# A nanobody against a salmonid pyrin domain

The target is a pyrin domain-containing protein from Salmoninae, the subfamily of salmon and trout, and the sequence used may represent only one domain of it. The binding site lay on two stretches of the chain, largely helical, that together offered acidic, basic and hydrophobic side chains.

Target sequence: MIIVVFHCLDVSRSYNAWIGILRRLLATLEELVTDELKMFQWFLNQNVLEGFSSIPSSRLENADRQDTVDKMVETYGPEGAVKISLEILRKMDQNNLAENLIICP

Starting nanobody sequence: QVQLQESGGGLVQAGGSLRLSCAASGSISIFNYMGWYRQAPGKLRELVAAILRNGNLFYADSVKGRFTISRDNAKNTVYLQMNSLKAEDTAVYYCNAVRRVGGERYEYWGQGTQVTVSS

Structure prediction before any mutation:
Amino acid sequence: MIIVVFHCLDVSRSYNAWIGILRRLLATLEELVTDELKMFQWFLNQNVLEGFSSIPSSRLENADRQDTVDKMVETYGPEGAVKISLEILRKMDQNNLAENLIICP
Amino acid sequence: QVQLQESGGGLVQAGGSLRLSCAASGSISIFNYMGWYRQAPGKLRELVAAILRNGNLFYADSVKGRFTISRDNAKNTVYLQMNSLKAEDTAVYYCNAVRRVGGERYEYWGQGTQVTVSS
């Protein structure tokens, strides 16, 4: 459960942390244009991240940004979804988005 | 402004091969990614392959295993090697480059090169 994102949150963090994580993931994917979202989804389908199973292409077919967040959280949990998103964004050379995902307000 | 110029298109028999080139007028190392799109008559333009600055590659499922994207930073050129060509690969192929600077996204396009695969 514990990741870098959570140590910056207040005392209500189990519930508010999960809402905050989902909102930040969606906002991050909304910064990607459609073809960049396809690249992101392609990385989710590849078995390139150690310790994370891939999401089959059929489960991501025609998925929008919200669907993609939902599938990541369903597959990896909220903390895993952040971790895999950071890895994918760095592989995509989207380092500003990766930093924005983990920055405490 | 960086200009992109495609070359290498033409007519080829099914099962044949072509190599497309995209020459940039400046350094390609500034782009977050470069790639190839194609547009067949009556269809939307689709992303075919991309090469990211860090060397990671993307391929559309329809071309995976048949097409290979590569680059030569010294020549400021990106290539698309197209093997085992099929009639459905017939399209205008466009080179594309994307640069992100300070949150702004800049997009550059070539004029396109025709690829026609005859049966």

Residues are numbered sequentially along each chain, not by an antibody numbering scheme. All structures and effects on binding were inferred from computational predictions, and none was measured. Each mutant was made from, and compared with, the best design up to that point, called the template.

In the starting model, the target's D35, E36 and M39 met the nanobody's Y33 in CDR1 and its framework residues Y37 and L47. The binder's N32 and R53 engaged the target's D93. CDR2 ran from the target's M39, W42 and F43 across to R90–D93, while CDR3 lay near V33, E36 and Q94.

## The CDR2 turn and CDR3

With the mutation N54V, predicted binding suffered. The binder's N54, in CDR2, had hydrogen-bonded to the backbone of the target's R90 and K91. A valine side chain cannot form such bonds, which may explain why the mutant could not be placed reliably on the target.

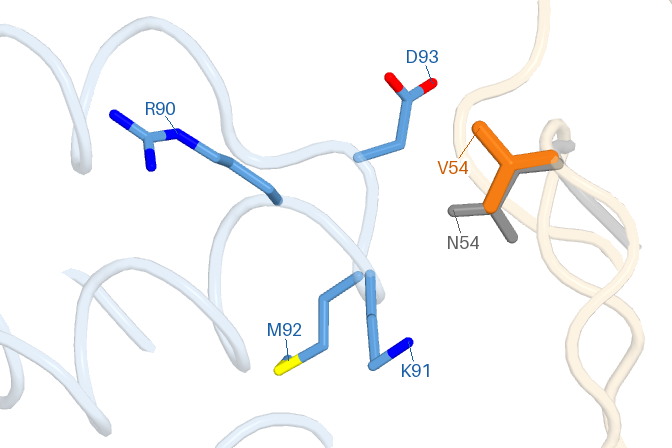
N54V is shown beside the target's R90, K91, M92 and D93, with the old side chain gray, the new one orange and target residues blue. Dashes in these pictures mark polar contacts in a single prediction; the text goes by what most predictions agree on, which may be fewer bonds.

Applied to the same template, R105W was predicted to be detrimental. In CDR3, R105 had rested against the target's V33 and formed a salt bridge with E36. Tryptophan offers a broad surface but no positive charge, and the model no longer settled on a clear complex. Lost charge or added bulk could have been responsible.

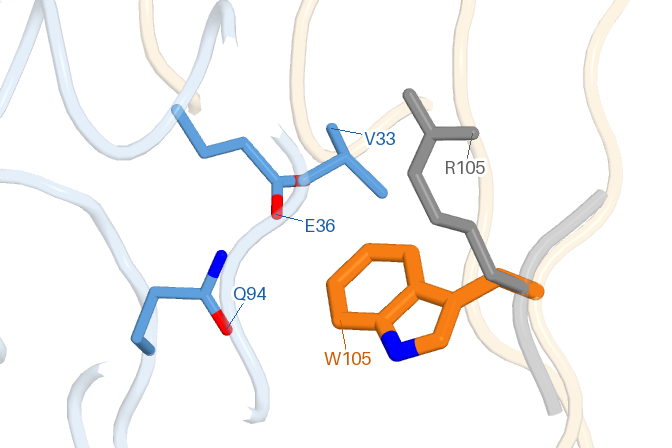
R105W is laid onto the earlier design's pose, near the target's V33, E36 and Q94.

The computed effect of L52H was essentially null. Histidine at this CDR2 position lay against the target's M92, as leucine had, and the binder's N56 picked up a contact with K91. The more polar ring was tolerated but brought no clear advantage, so leucine stayed.

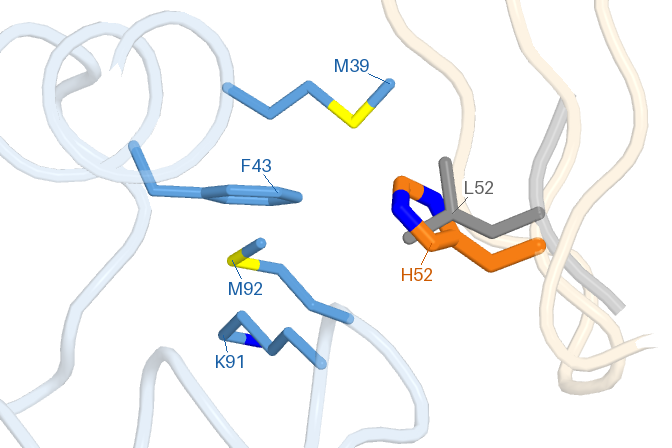
L52H is shown with the target's M39, F43, K91 and M92.

When N54T was introduced, the modelled complex was tighter. Threonine gave up the hydrogen bond to the target's R90, kept the one to the K91 backbone and added packing against K91 and D93. Threonine and valine are nearly the same shape, so their opposite outcomes suggest that the hydroxyl mattered. This mutant became the template.

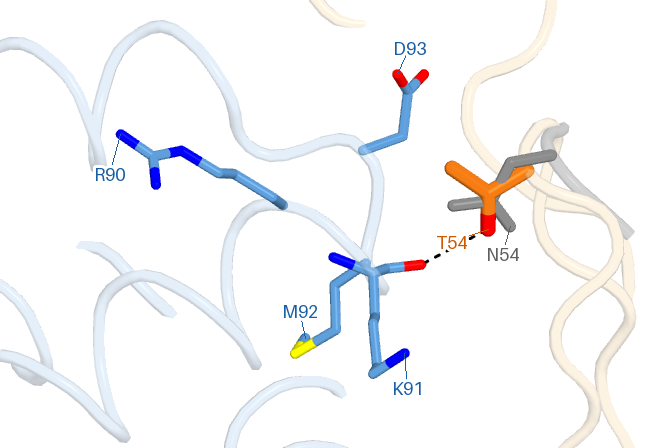
N54T is shown with the target's R90, K91, M92 and D93.

## CDR2 near the target's W42

Introducing L57T gave a decline in predicted binding. Both leucine and threonine at this CDR2 position only grazed the target's W42, so the contacts did not explain the result.

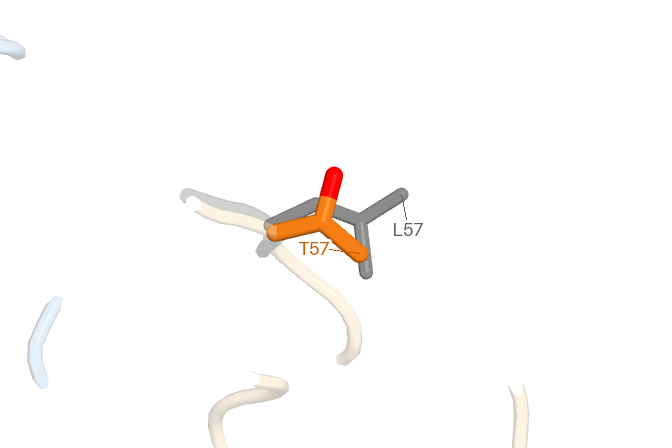
L57T is shown with no target residue close enough to be drawn.

If F58Y was introduced, binding was expected to stay about the same. Tyrosine lay against the target's M39 and W42 just as phenylalanine had. The shared aromatic ring apparently did the work, while the added hydroxyl found no partner. The template kept F58.

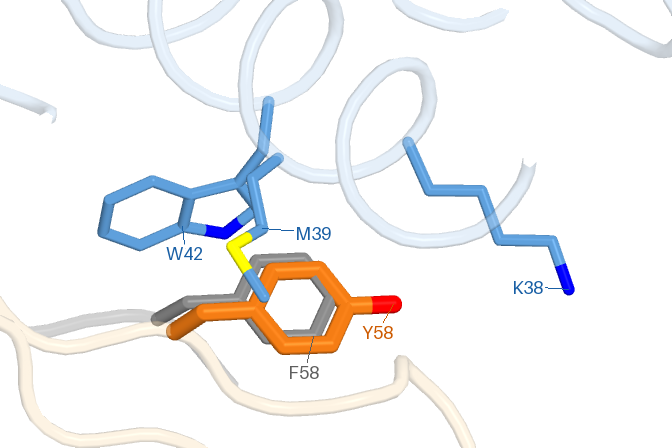
F58Y is shown with the target's K38, M39 and W42.

## CDR2 beside the target's K91 and D93

With T54E, predicted binding suffered severely. Threonine had hydrogen-bonded to the target's K91 backbone and fitted against K91 and D93, whereas the glutamate mutant had no dependable docked structure. Although the target's R90 and K91 are basic, a carboxylate cannot donate a hydrogen bond to a backbone carbonyl, and it may also have been repelled by D93.

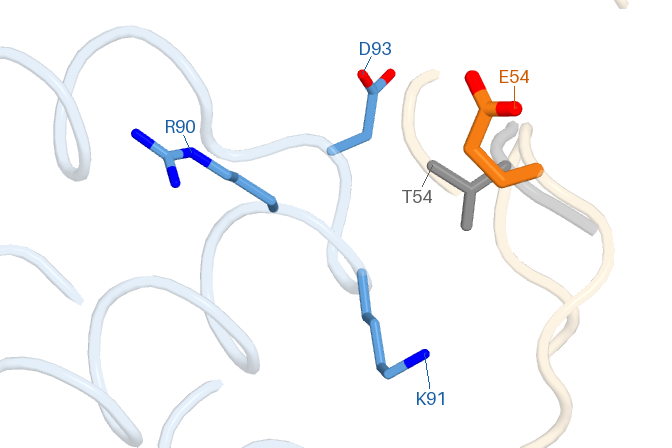
T54E is shown with the target's R90, K91 and D93.

Applied to this template, T54Y was predicted to be strongly detrimental. Here too the binding arrangement became uncertain. Tyrosine carries a hydroxyl, but at the far end of a rigid ring, probably too distant to replace threonine's bond to the target's K91 backbone.

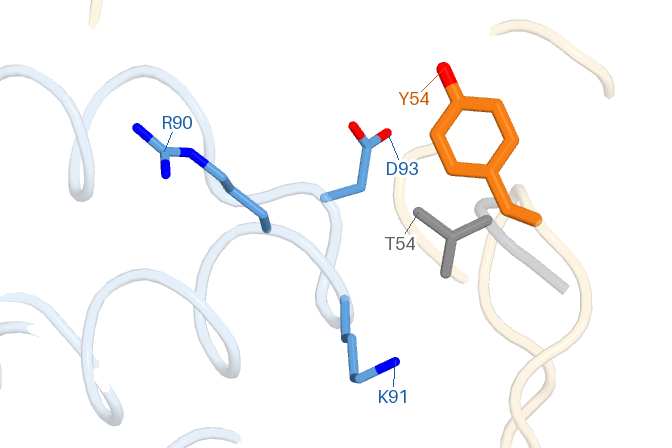
T54Y is shown with the target's R90, K91 and D93.

## CDR2 and CDR3 around the target's E36–W42 helix

The computed effect of F58V together with R105N was highly unfavorable. The pair removed both the ring that had covered the target's M39 and W42 and the charge that had paired with E36. No convincing complex emerged, and the loss could not be assigned to either mutation alone.

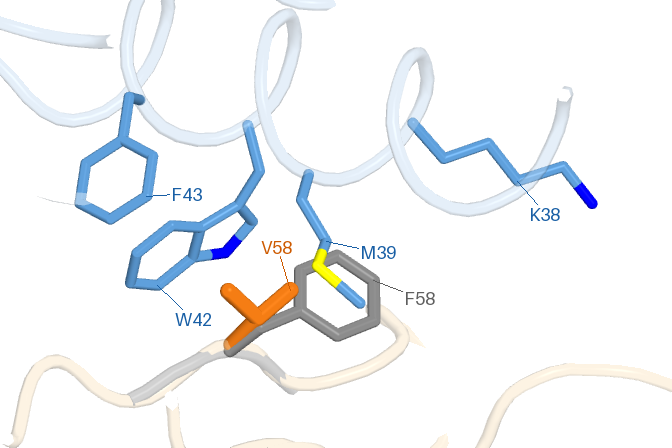
F58V is laid onto the earlier design's pose, near the target's K38, M39, W42 and F43.

When R100N and R105V were introduced together, the modelled complex was much weaker. In the template, both CDR3 arginines had formed salt bridges with the target's E36, and R100 had also hydrogen-bonded to Q94 and the backbone of E31. The shorter, neutral replacements presumably left E36 poorly compensated, though their separate effects were unknown and the mutant's position on the target was unresolved.

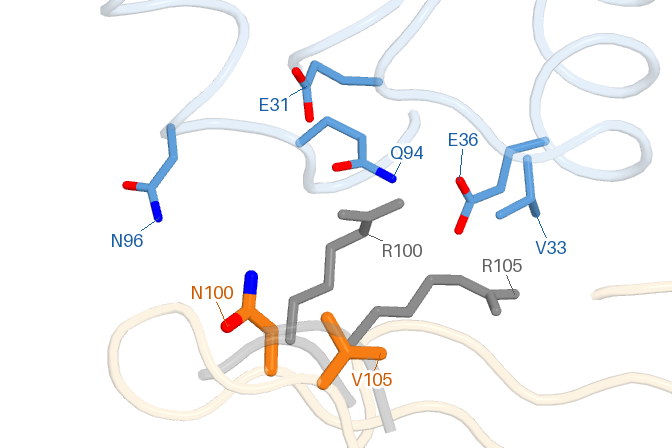
R100N and R105V are laid onto the earlier design's pose, near the target's E31, V33, E36, Q94 and N96.

Introducing Y59Q with R100Y gave an improvement in predicted binding. Position 59, in CDR2, hydrogen-bonded to the target's W42 through its own backbone, so that bond survived the substitution. Y100 replaced the salt bridge to E36 with a hydrogen bond and still packed against Q94, although the hydrogen bonds to E31 and Q94 disappeared.

A positive charge at position 100 was therefore dispensable, at least with R105 present. Neither mutation was tested alone, so neither could take the credit. Both were carried into the new template.

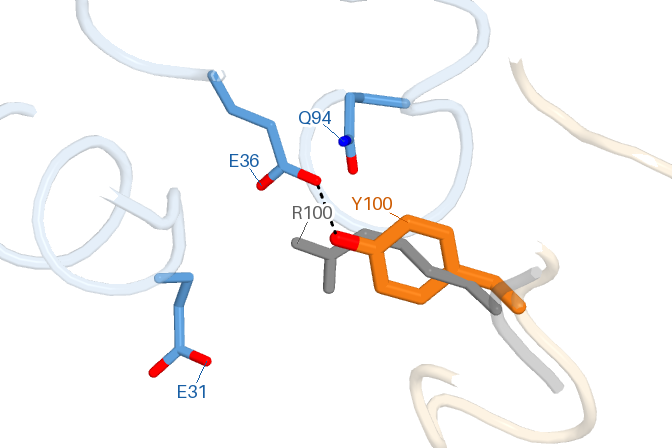
R100Y is shown with the target's E31, E36 and Q94.

## CDR2 over the target's M39, F43 and K91–D93

If L52F was introduced, binding was expected to improve greatly. In this template, leucine had touched the target's F43 and M92. Phenylalanine kept those contacts and also reached M39. Flexible methionine side chains pack well around aromatic rings, and the larger residue probably filled this hydrophobic patch more completely than leucine or the smaller, more polar histidine ring could. F52 joined the template.

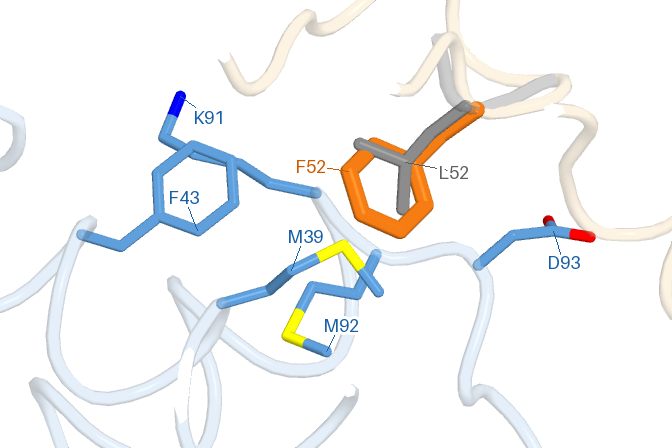
L52F is shown with the target's M39, F43, K91, M92 and D93.

With N56I, predicted binding suffered. Asparagine at this CDR2 position had lain against the target's K91, whereas isoleucine contacted F43 instead. Pairing hydrophobic side chains was not enough to help here, perhaps because the contact with K91 was worth more or because a branched residue suited the loop less well.

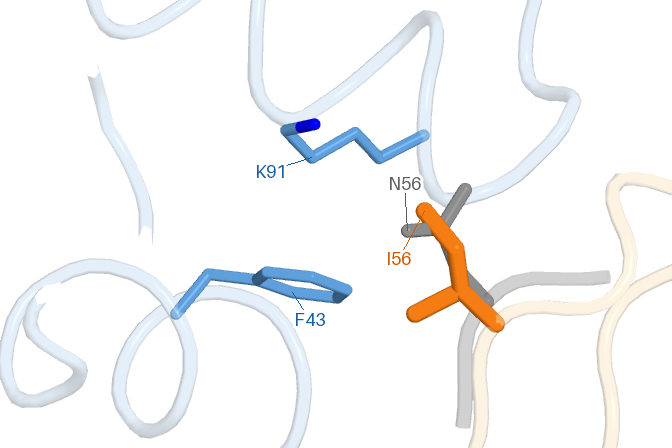
N56I is shown with the target's F43 and K91.

Applied to the updated template, T54Y was again predicted to be detrimental, though less severely than before. This time the complex could be modelled: tyrosine touched the target's D93 but lost both the hydrogen bond and the packing at K91. The intervening mutations may have held the nanobody in place, but threonine remained preferred.

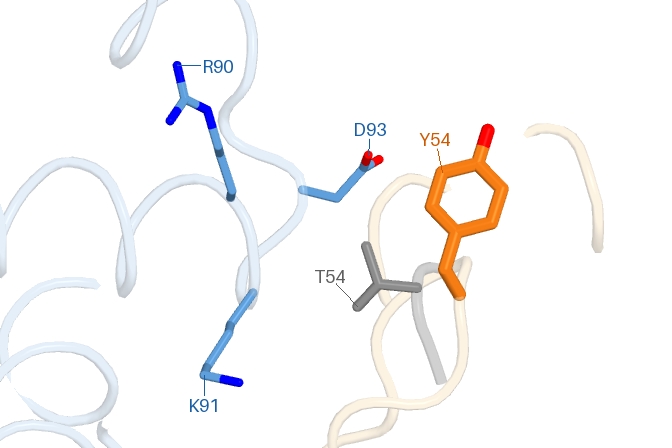
T54Y is shown on the updated template with the target's R90, K91 and D93.

The computed effect of F52V was highly unfavorable. Valine touched the target's M92 and D93 but reached neither M39 nor F43. The binder's A50 gained a contact with M39, while T54 lost its packing against K91. Hydrophobic character alone seemed insufficient without the size to span the patch.

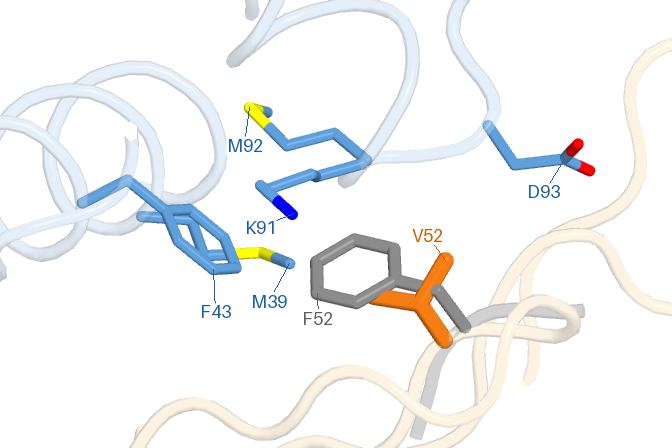
F52V is shown with the target's M39, F43, K91, M92 and D93.

When F52G was introduced, the modelled complex was much weaker. Glycine left no side chain to cover the target's M39, F43 and M92, and no trustworthy binding arrangement was found. It may also have loosened CDR2, but the result agreed with the need for bulk suggested by valine.

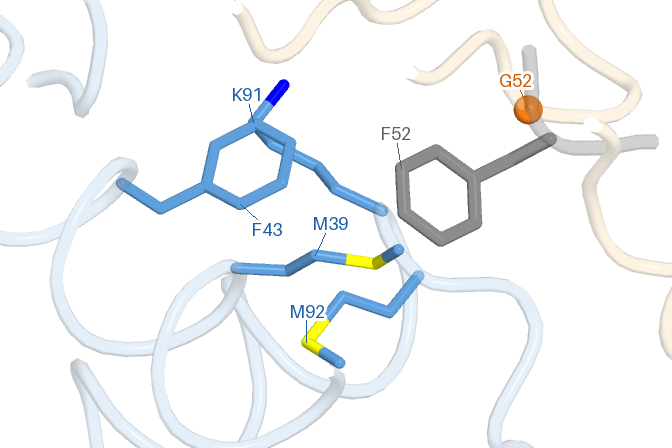
F52G is shown with the target's M39, F43, K91 and M92.

Introducing F58S gave a steep decline in predicted binding. Small, polar serine could hardly replace a ring lying against the target's M39 and W42, and the mutant's placement was uncertain. Since tyrosine had been tolerated, the missing ring was a likelier cause than the added hydroxyl.

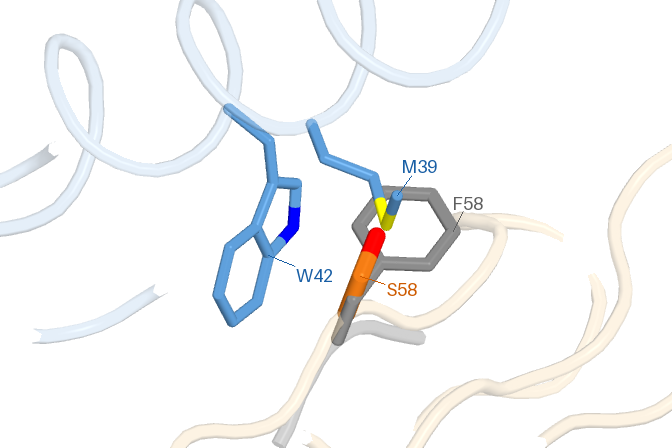
F58S is laid onto the earlier design's pose, near the target's M39 and W42.

## The interface as a whole

The best design carried L52F, N54T, Y59Q and R100Y. It was predicted to bind far better than the starting nanobody, and its interface was modelled with confidence.

Final nanobody sequence: QVQLQESGGGLVQAGGSLRLSCAASGSISIFNYMGWYRQAPGKLRELVAAIFRTGNLFQADSVKGRFTISRDNAKNTVYLQMNSLKAEDTAVYYCNAVRYVGGERYEYWGQGTQVTVSS

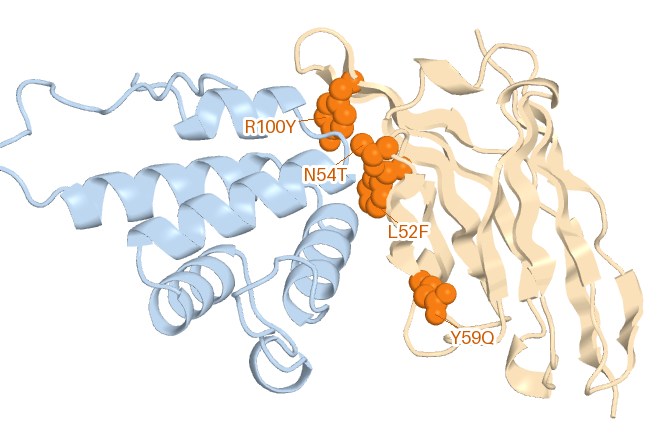
The whole final complex is shown with the target pale blue, the binder pale orange and the side chains that differ from the start as orange spheres.

The predictions favored aromatic coverage of the target's hydrophobic surface: phenylalanine at binder position 52 against M39, F43 and M92, and phenylalanine or tyrosine at 58 against M39 and W42. Small residues at either position were strongly disfavored. Beside the target's K91, they favored a compact hydrogen-bond donor at 54, with threonine ahead of asparagine, and disfavored valine, glutamate and tyrosine. N56 and L57 were preferable to the replacements tried.

At the target's E36, the models favored keeping the binder's R105, since every mutant lacking it fared worse, although only tryptophan was tested alone. Position 100 could hydrogen-bond to E36 through tyrosine, a choice supported only in combination with Q59. The binder's N32, Y33, Y37, L47 and R53 supplied the remaining contacts with D35, E36, M39 and D93, but were never varied. Overall, the predictions favored large rings over the target's hydrophobic patch, a small polar residue at its K91 backbone and a positive charge beside E36.